# Substitutions in a minibinder against a Marinomonas outer membrane protein

The target was an outer membrane protein beta-barrel domain-containing protein from an unclassified Marinomonas.

Target sequence, possibly a single domain: MKILLLFMISFSHFLYADEETLESDVNDTFYLGGAFVTWNYDESGEVYSPISFEGIFDYELFNPLEISLRLGMGFGDAENEDVSNRTVGVDLYKLLYFKPYLSFEDARLYALFGYADYDISSNTKAQASGVSYGIGADYNLFDVSKLFIEWRTMPDNGAFELSSISIGLTLPY

Starting minibinder, 81 residues: DDEIELTVTFDDDDDIRLPRMTLRRGGRTITLYALTLLDADGRIVDAVAGISFDDDDGPIFLFDNELPELDPRLRDRYESI

In silico complex, binder last:
């Protein structure tokens, strides 16, 4: 609980500061980082691709399983070129995953299985929550830090489909 | 051994947002960036993402599924990074 609260406080400072720096002592249990996320919101063929930033806290339960807690918010709403009076954006969202992985020297392939709770801005606000899953890969940088790319799908409320692609960095903390 | 740092920067300049994440060890850097041009209503006009190694430009990723020409305002800001 203290680690979760510290992450939430630190993430808030990241969002409101011009610049924030984390220094790492090498630790293979706890990782902090962030990601740039592009979304694919599809409502009956109307597609919108809003953008968000996402803070990431990963904890190694045991090899080969991590848990991943994420908090993100949007910073760009999207239009569809065929629909002139509508925008779609992702607002605040929270994610919690089990993250099993397979290791290959400096790389890992991983899956995500867990729960998402998110808000969508359109002409009206919408919310959805439920099961979320995905796949990704990461690569060690500077021996212990990671660059990753990841795809995932989000729960919906029956009106649309939502998925994302993200790229990010984590370091042991 | 050198410590590893992650720096996250959120610069705003008018309608351009430039979030960056820099992973640093000694004199080596890796930077992920996302340059986004917004209009007055907060809508995405254009966007570009990329990665730099030791301040050299790396691959460019597009956040939008479409491949629009870069807006000149974004291009000018990108070249000033």
């Amino acid at each position: 609980m203290k680690i979760l609260l510290l992450f939430m406080i630190s993430f808030s400072h990241f969002l409101y500061a011009d610049e924030e720096t984390l220094e790492s002592d090498v630790n293979d249990t706890f990782y902090l980082g962030g990601a740039f996320v592009t979304w694919n919101y599809d409502e009956s063929g109307e597609v919108y691709s809003p953008i968000s930033f996402e803070g990431i806290f990963d904890y190694e339960l045991f090899n080969p399983l991590e848990i991943s807690l994420r908090l993100g918010m949007g910073f760009g709403d999207a239009e569809n070129e065929d629909v002139s009076n509508r925008t779609v954006g992702v607002d605040l969202y929270k994610l919690l995953y089990f993250k099993p992985y397979l290791s290959f020297e400096d790389a890992r392939l991983y899956a995500l299985f867990g729960y998402a709770d998110y808000d969508i801005s359109s002409n009206t606000k919408a919310q959805a929550s439920g099961v979320s899953y995905g796949i990704g890969a990461d690569y060690n940088l500077f021996d212990v830090s990671k660059l990753f790319i990841e795809w995932r799908t989000m729960p919906d409320n029956g009106a649309f489909e939502l998925s994302s692609i993200s790229i990010g960095l984590t370091l042991p903390y | 051994d050198d410590e590893i740092e992650l720096t996250v920067t959120f610069d705003d300049d008018d309608d351009i947002r430039l979030p960056r994440m820099t992973l640093r060890r000694g004199g080596r850097t890796i930077t992920l960036y996302a340059l986004t041009l917004l209009d007055a209503d907060g809508r995405i006009v254009d966007a570009v993402a990329g990665i730099s190694f030791d301040d050299d430009d790396g691959p460019i990723f597009l956040f939008d599924n479409e491949l629009p020409e870069l807006d000149p305002r974004l291009r000018d800001r990108y070249e000033s990074i």

However believable they seem, the structures and binding effects described here were all computed, and none was measured.

Round 1. M21I and I81L made the starting design, the first template, a poorer predicted binder. Met21, in the binder's strand 2, had lain against target Gly34, Ala35, Phe36 and Phe53, while the binder's terminal Ile81 made no lasting contact. The variant could not be placed reliably. A shorter, branched isoleucine may fit this patch less well than flexible methionine, though neither substitution was tested alone.

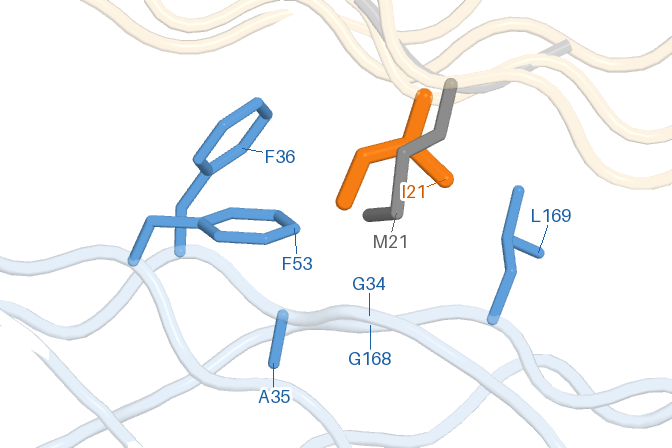
M21I near target Gly34, Ala35, Phe36 and Phe53, with the old side chain gray, the new one orange and target residues blue. The close-ups each come from a single predicted structure, whose polar contacts are dashed; a bond that most other predictions lack is treated as absent in the text.

Round 2. L6Y, R20Q and M21V gave a far poorer predicted binder. In the template, Leu6 of strand 1 paired its backbone with target Leu22 and touched target Leu169 and Leu171; Arg20 of strand 2 only grazed target Phe36. No dependable pose emerged. Tyrosine may have crowded the leucines, and valine may have left Met21's space underfilled.

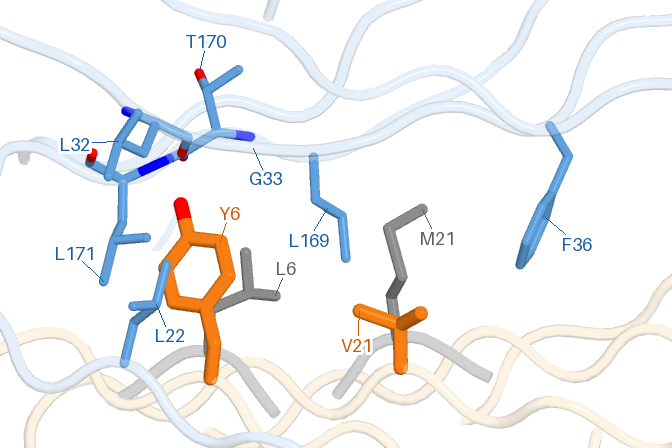
L6Y and M21V overlaid on the template's pose, near target Leu22, Phe36, Leu169 and Leu171.

Round 3. With F10L, R25K and I44A, the design was a much poorer predicted binder, and its placement was uncertain. Binder Phe10 (strand 1) had met target Phe14 and Phe53. Binder Arg25 (strand 2) had hydrogen-bonded to the backbone of target Phe142 and formed a salt bridge with Asp143. Binder Ile44 (strand 4) had covered target Pro50, Ile51, Gly76 and Asp77. Several separate anchors were probably weakened at once.

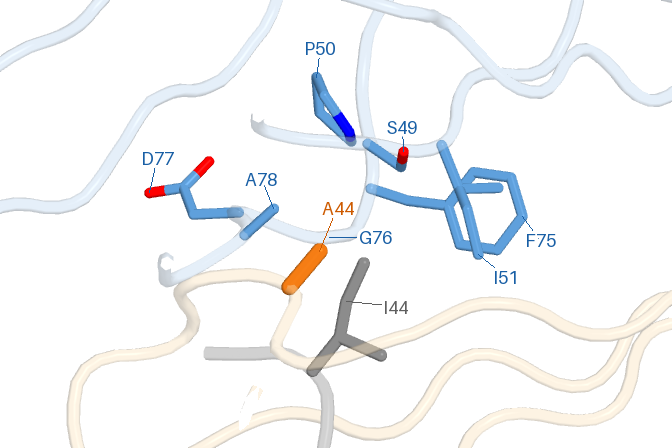
I44A overlaid on the template's pose, near target Pro50, Ile51, Gly76 and Asp77.

Round 4. E5W and F61A produced a far poorer predicted binder. Binder Glu5, in strand 1, had rested against target Thr21 and the like-charged Glu23. Tryptophan removed that charge but added considerable bulk, and no reliable complex resulted. Binder Phe61, in strand 5, had no consistent target contact, so any harm from shrinking it may have come through the binder's own fold.

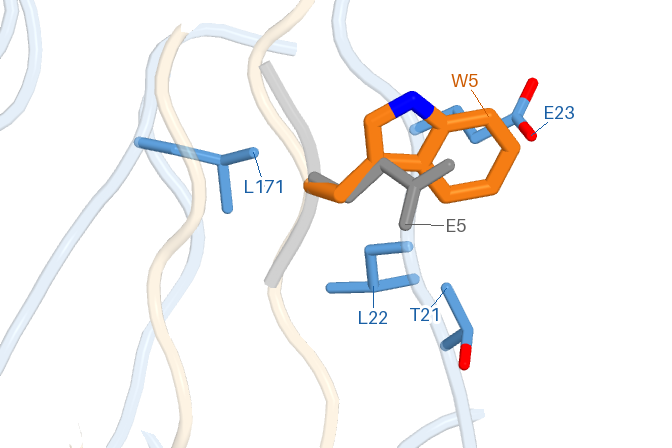
E5W overlaid on the template's pose, near target Thr21 and Glu23.

Round 5. A far poorer predicted binder came from L32M and F61R. Leu32, in the binder's strand 3, had nestled among target Phe36, Leu147, Ile167, Gly168 and Leu169. Methionine preserved that hydrophobic character, whereas arginine put a charge where the fold may need a nonpolar group. Without a trustworthy pose or separate tests, the cause remained open.

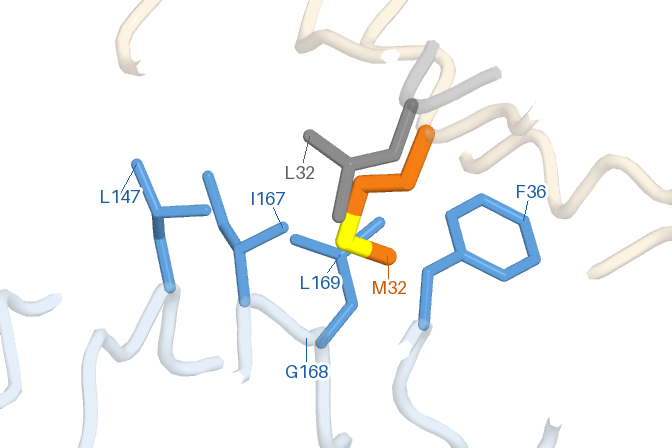
L32M overlaid on the template's pose, near target Phe36, Leu147, Ile167 and Leu169.

Round 6. E5K with R25I was a much poorer predicted binder. Lysine at binder position 5 might have complemented target Glu23, but isoleucine could not reproduce Arg25's side-chain bonds to target Phe142 and Asp143. That loss plausibly outweighed any electrostatic benefit, although the variant's placement was too uncertain to show it.

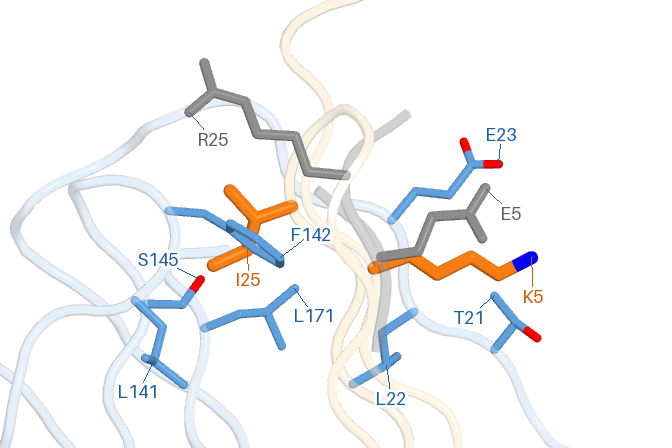
R25I and E5K overlaid on the template's pose, near target Phe142, Thr21 and Glu23.

Round 7. F10L, L32F and F61I together yielded a far poorer predicted binder, with no settled pose. The binder lost a ring beside target Phe14 and Phe53 and gained one near target Phe36 and Gly168, where room may be limited. Replacing binder Phe61 could also have contributed. The starting design remained the template.

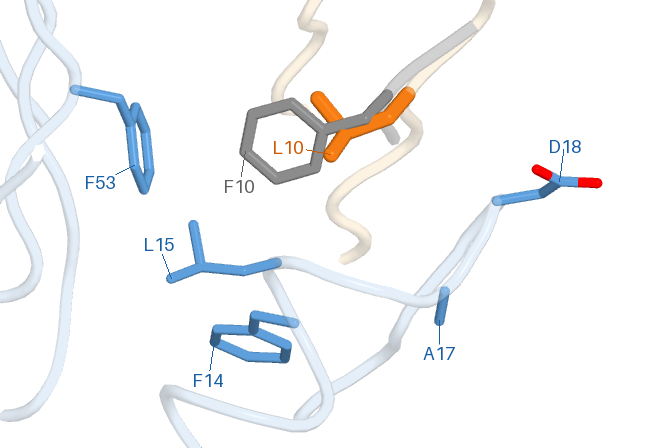
F10L overlaid on the template's pose, near target Phe14, Asp18 and Phe53.

Round 8. I4V, A47Q and F63S made a better predicted binder, which became the template. In strand 1, Val4 still touched target Leu171, though this model lacked Ile4's backbone hydrogen bond to target Ser24. Gln47, in strand 4, only brushed target Ile51, as alanine had, and loop position 63 had no steady contact before or after. Binder Thr36 newly reached target Ile51. These small shifts did not clearly explain the gain.

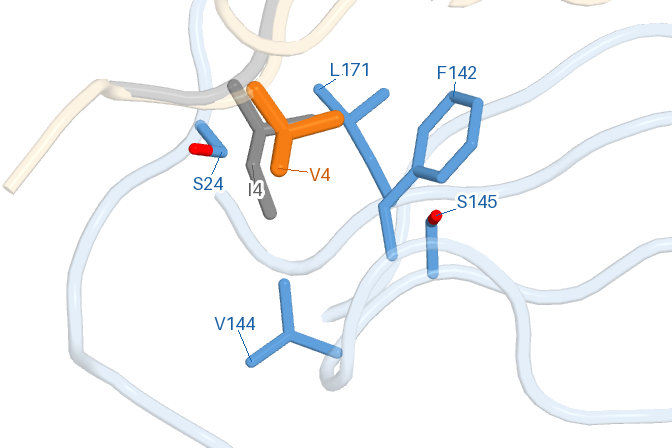
I4V near target Ser24, Val144 and Leu171.

Round 9. V4I and L6I turned the new template into a far poorer predicted binder that could not be positioned with confidence. Binder Val4 had touched target Leu171, and binder Leu6 had lain against target Gly33, Leu169 and Leu171. Because the starting design had accommodated Ile4, suspicion fell more on Ile6, whose branch near the backbone may suit this surface badly. Its effect was not isolated.

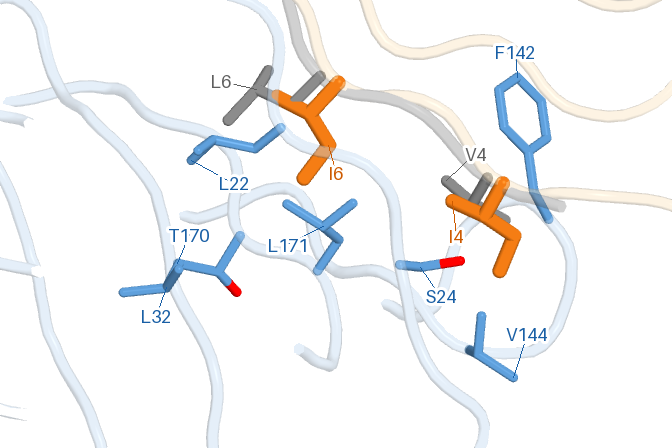
L6I and V4I overlaid on the template's pose, near target Leu22, Ser24 and Leu171.

Round 10. E5T and T36M gave a better predicted binder, and both were carried forward. Binder Glu5 had only skimmed target Thr21 and Leu171; threonine, uncharged and well suited to strands, settled against target Glu23. In strand 3, Met36 kept the contact with target Ile51 and extended to Phe75. Elsewhere, binder Val8 gained target Phe14, while binder Arg17 left target Phe75 and binder Gly42 lost its backbone bond to target Asp77. Reduced repulsion, added hydrophobic contact or both could account for the improvement.

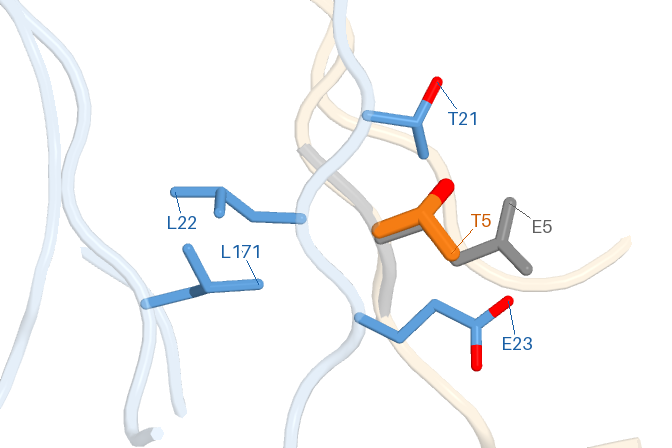
E5T near target Thr21, Glu23 and Leu171.

Round 11. The variant carrying R24F, R25K and I44M was a far poorer predicted binder and had no credible pose. Binder Arg24, in strand 2, had scarcely reached target Phe142, whereas binder Ile44 had engaged target Ile51, Gly76 and Asp77. Lys25 retained the positive charge but lacked arginine's flat, hydrogen-bonding guanidinium group. As in round 3, charge alone may have been insufficient, though the accompanying substitutions clouded that reading.

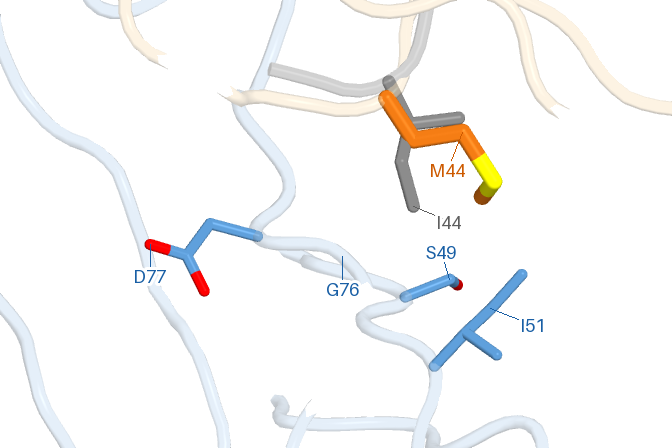
I44M overlaid on the template's pose, near target Ile51, Gly76 and Asp77.

Round 12. F10Y alone made a poorer predicted binder. Binder Tyr10 kept the backbone hydrogen bond with target Asp18 but lost phenylalanine's contacts with target Phe53 and Phe75. The only chemical difference was a hydroxyl, suggesting that this aromatic cluster had no room or no polar partner for it.

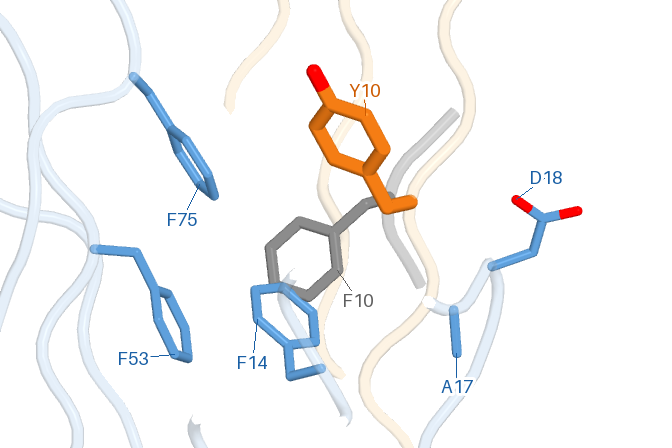
F10Y near target Phe14, Asp18, Phe53 and Phe75.

Round 13. A49L resulted in a better predicted binder and joined the template. Alanine, in the binder's strand 4, had made no stable contact, but leucine reached target Phe36, Thr38 and Ile167, apparently filling unused space over a largely hydrophobic surface. Binder Ile30, Ala34 and Ile44 also gained contacts with target Leu169, Ile51 and Ala78, respectively, while binder Leu6 and Val8 gave up some packing.

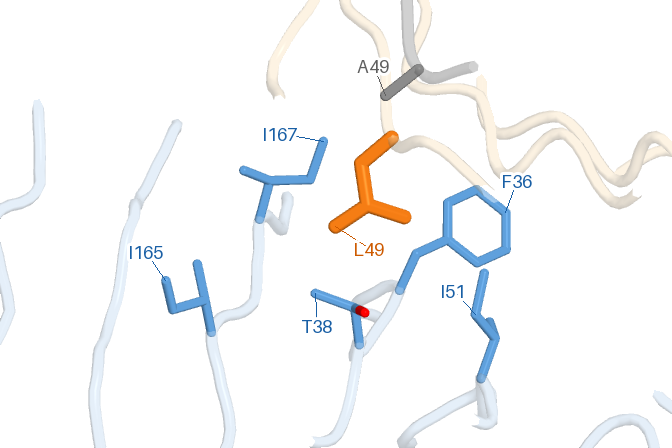
A49L near target Phe36, Thr38 and Ile167.

Round 14. D39S left the design about equally good as a predicted binder and was not kept. Binder Asp39, in strand 3, had sat near the like-charged target Glu79, and serine hydrogen-bonded to it instead. Meanwhile binder Ile51 lost contact with target Leu147. The changes may have cancelled, or the new bond may have been worth little in competition with water.

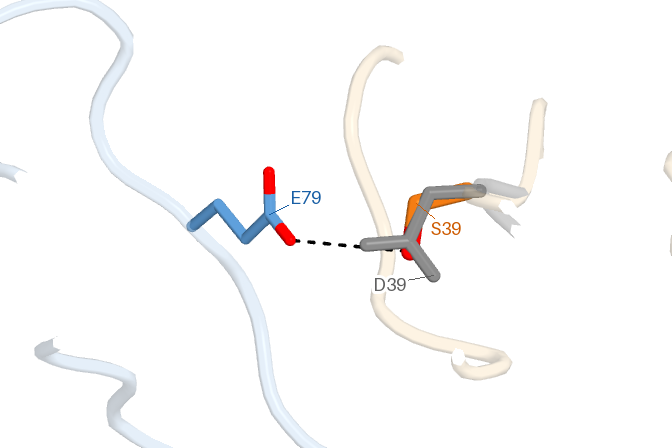
D39S beside target Glu79.

Round 15. E3K, R25H and I30F led to a far poorer predicted binder. Lys3, in a binder loop, replaced a like-charge approach to target Glu23 with packing and bonded to the backbone of target Ser24. Phe30, in strand 3, kept isoleucine's target partners Leu141, Phe142, Leu147 and Leu169. His25 still touched target Phe142 but lost the hydrogen bond to it and the salt bridge to Asp143. Binder strand 1 gained contacts while Ala34 and Ile44 lost some. Losing arginine's polar bonds was a likely, but unisolated, cause.

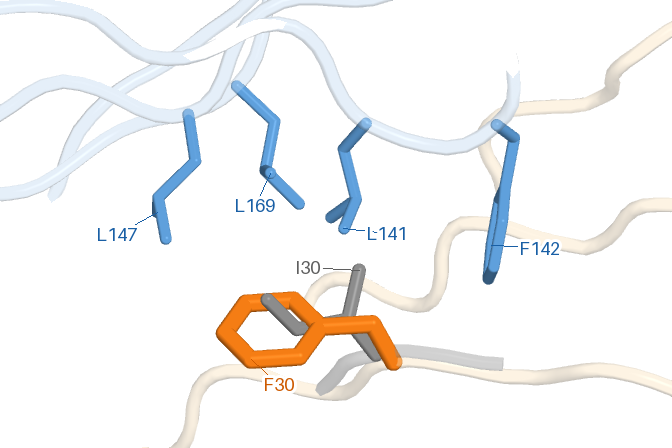
I30F near target Leu141, Phe142, Leu147 and Leu169.

Round 16. Combining L32Q and I51V gave a poorer predicted binder. Binder Gln32 hydrogen-bonded to the backbones of target Gly34 and Gly168 but no longer touched Ile167. In strand 4, the shorter Val51 hardly reached target Leu147, and binder Leu6, Met21 and Leu23 also lost packing. The new bonds seemingly did not repay the lost hydrophobic contact and the cost of burying an amide.

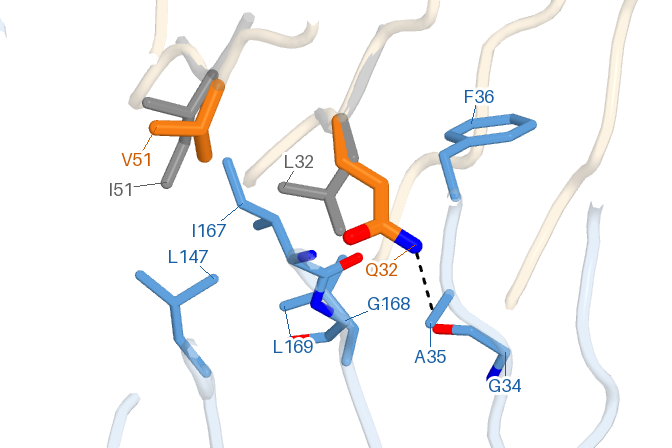
L32Q and I51V, with the template overlaid on the new pose, near target Gly34, Leu147, Ile167 and Gly168.

Round 17. R17S, L23S and Q47E made a much poorer predicted binder, whose position was unresolved. In the template's strand 2, Arg17 had lain against target Phe75 and bonded to its backbone, and Leu23 had met target Leu141, Phe142, Ser145 and Leu169. Binder Gln47 by then hydrogen-bonded to target Thr38 and rested on target Ile51. Small polar serines probably left gaps, and glutamate may have brought unwelcome charge beside a nonpolar side chain.

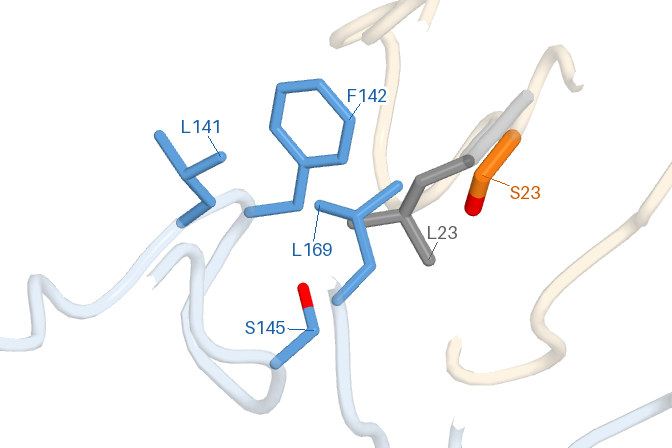
L23S overlaid on the template's pose, near target Leu141, Phe142, Ser145 and Leu169.

Round 18. After L23I, A34I and L49S, the design was a far poorer predicted binder with no reliable placement. Isoleucine altered the shape of binder position 23 beside target Leu141 and Phe142, and added bulk in strand 3 where Ala34 had fitted against target Phe36 and Ile51. Serine removed the leucine that had helped in round 13. Any of these could have contributed.

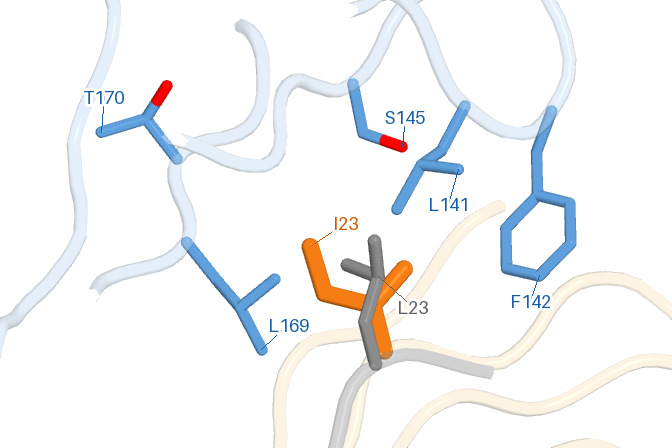
L23I near target Leu141, Phe142, Ser145 and Leu169.

The best design was the template from round 13, carrying I4V, E5T, T36M, A47Q, A49L and F63S. It was a far better predicted binder than the start, with a confidently modelled interface.

Its sequence: DDEVTLTVTFDDDDDIRLPRMTLRRGGRTITLYALMLLDADGRIVDQVLGISFDDDDGPIFLSDNELPELDPRLRDRYESI

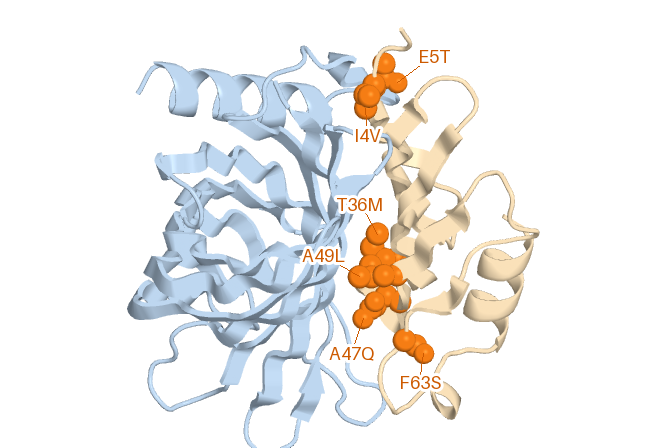
The whole final complex, with the target pale blue, the binder pale orange and side chains that differ from the start as orange spheres.

The predictions favored a binder that combined backbone pairing with a broad hydrophobic face. Binder Val4, Leu6, Val8 and Phe10 paired with target Ser24, Leu22, Glu20 and Asp18, and binder Ile44 with target Asp77 and Glu79. Nonpolar Pro19, Met21, Leu32, Ala34 and Leu49 of the binder surrounded target Phe36, while binder Leu23 and Ile30 covered target Leu141, Phe142 and Leu169. The clearest evidence, from single substitutions, supported leucine over alanine at binder position 49 and phenylalanine over tyrosine at 10. Combined substitutions suggested keeping arginine at 25 for target Phe142 and Asp143, neutral threonine at 5, and methionine at 36 for target Ile51 and Phe75.

The predictions disfavored designs with polar side chains at binder positions 23, 32 or 49, beta-branched ones at 6, 21 or 23, or replacements for Arg25, Ile44 or Phe61, although each of these was tested only alongside other substitutions. Relieving like charges or adding hydrogen bonds did not reliably improve predicted binding, so neither appeared worth the sacrifice of close hydrophobic packing.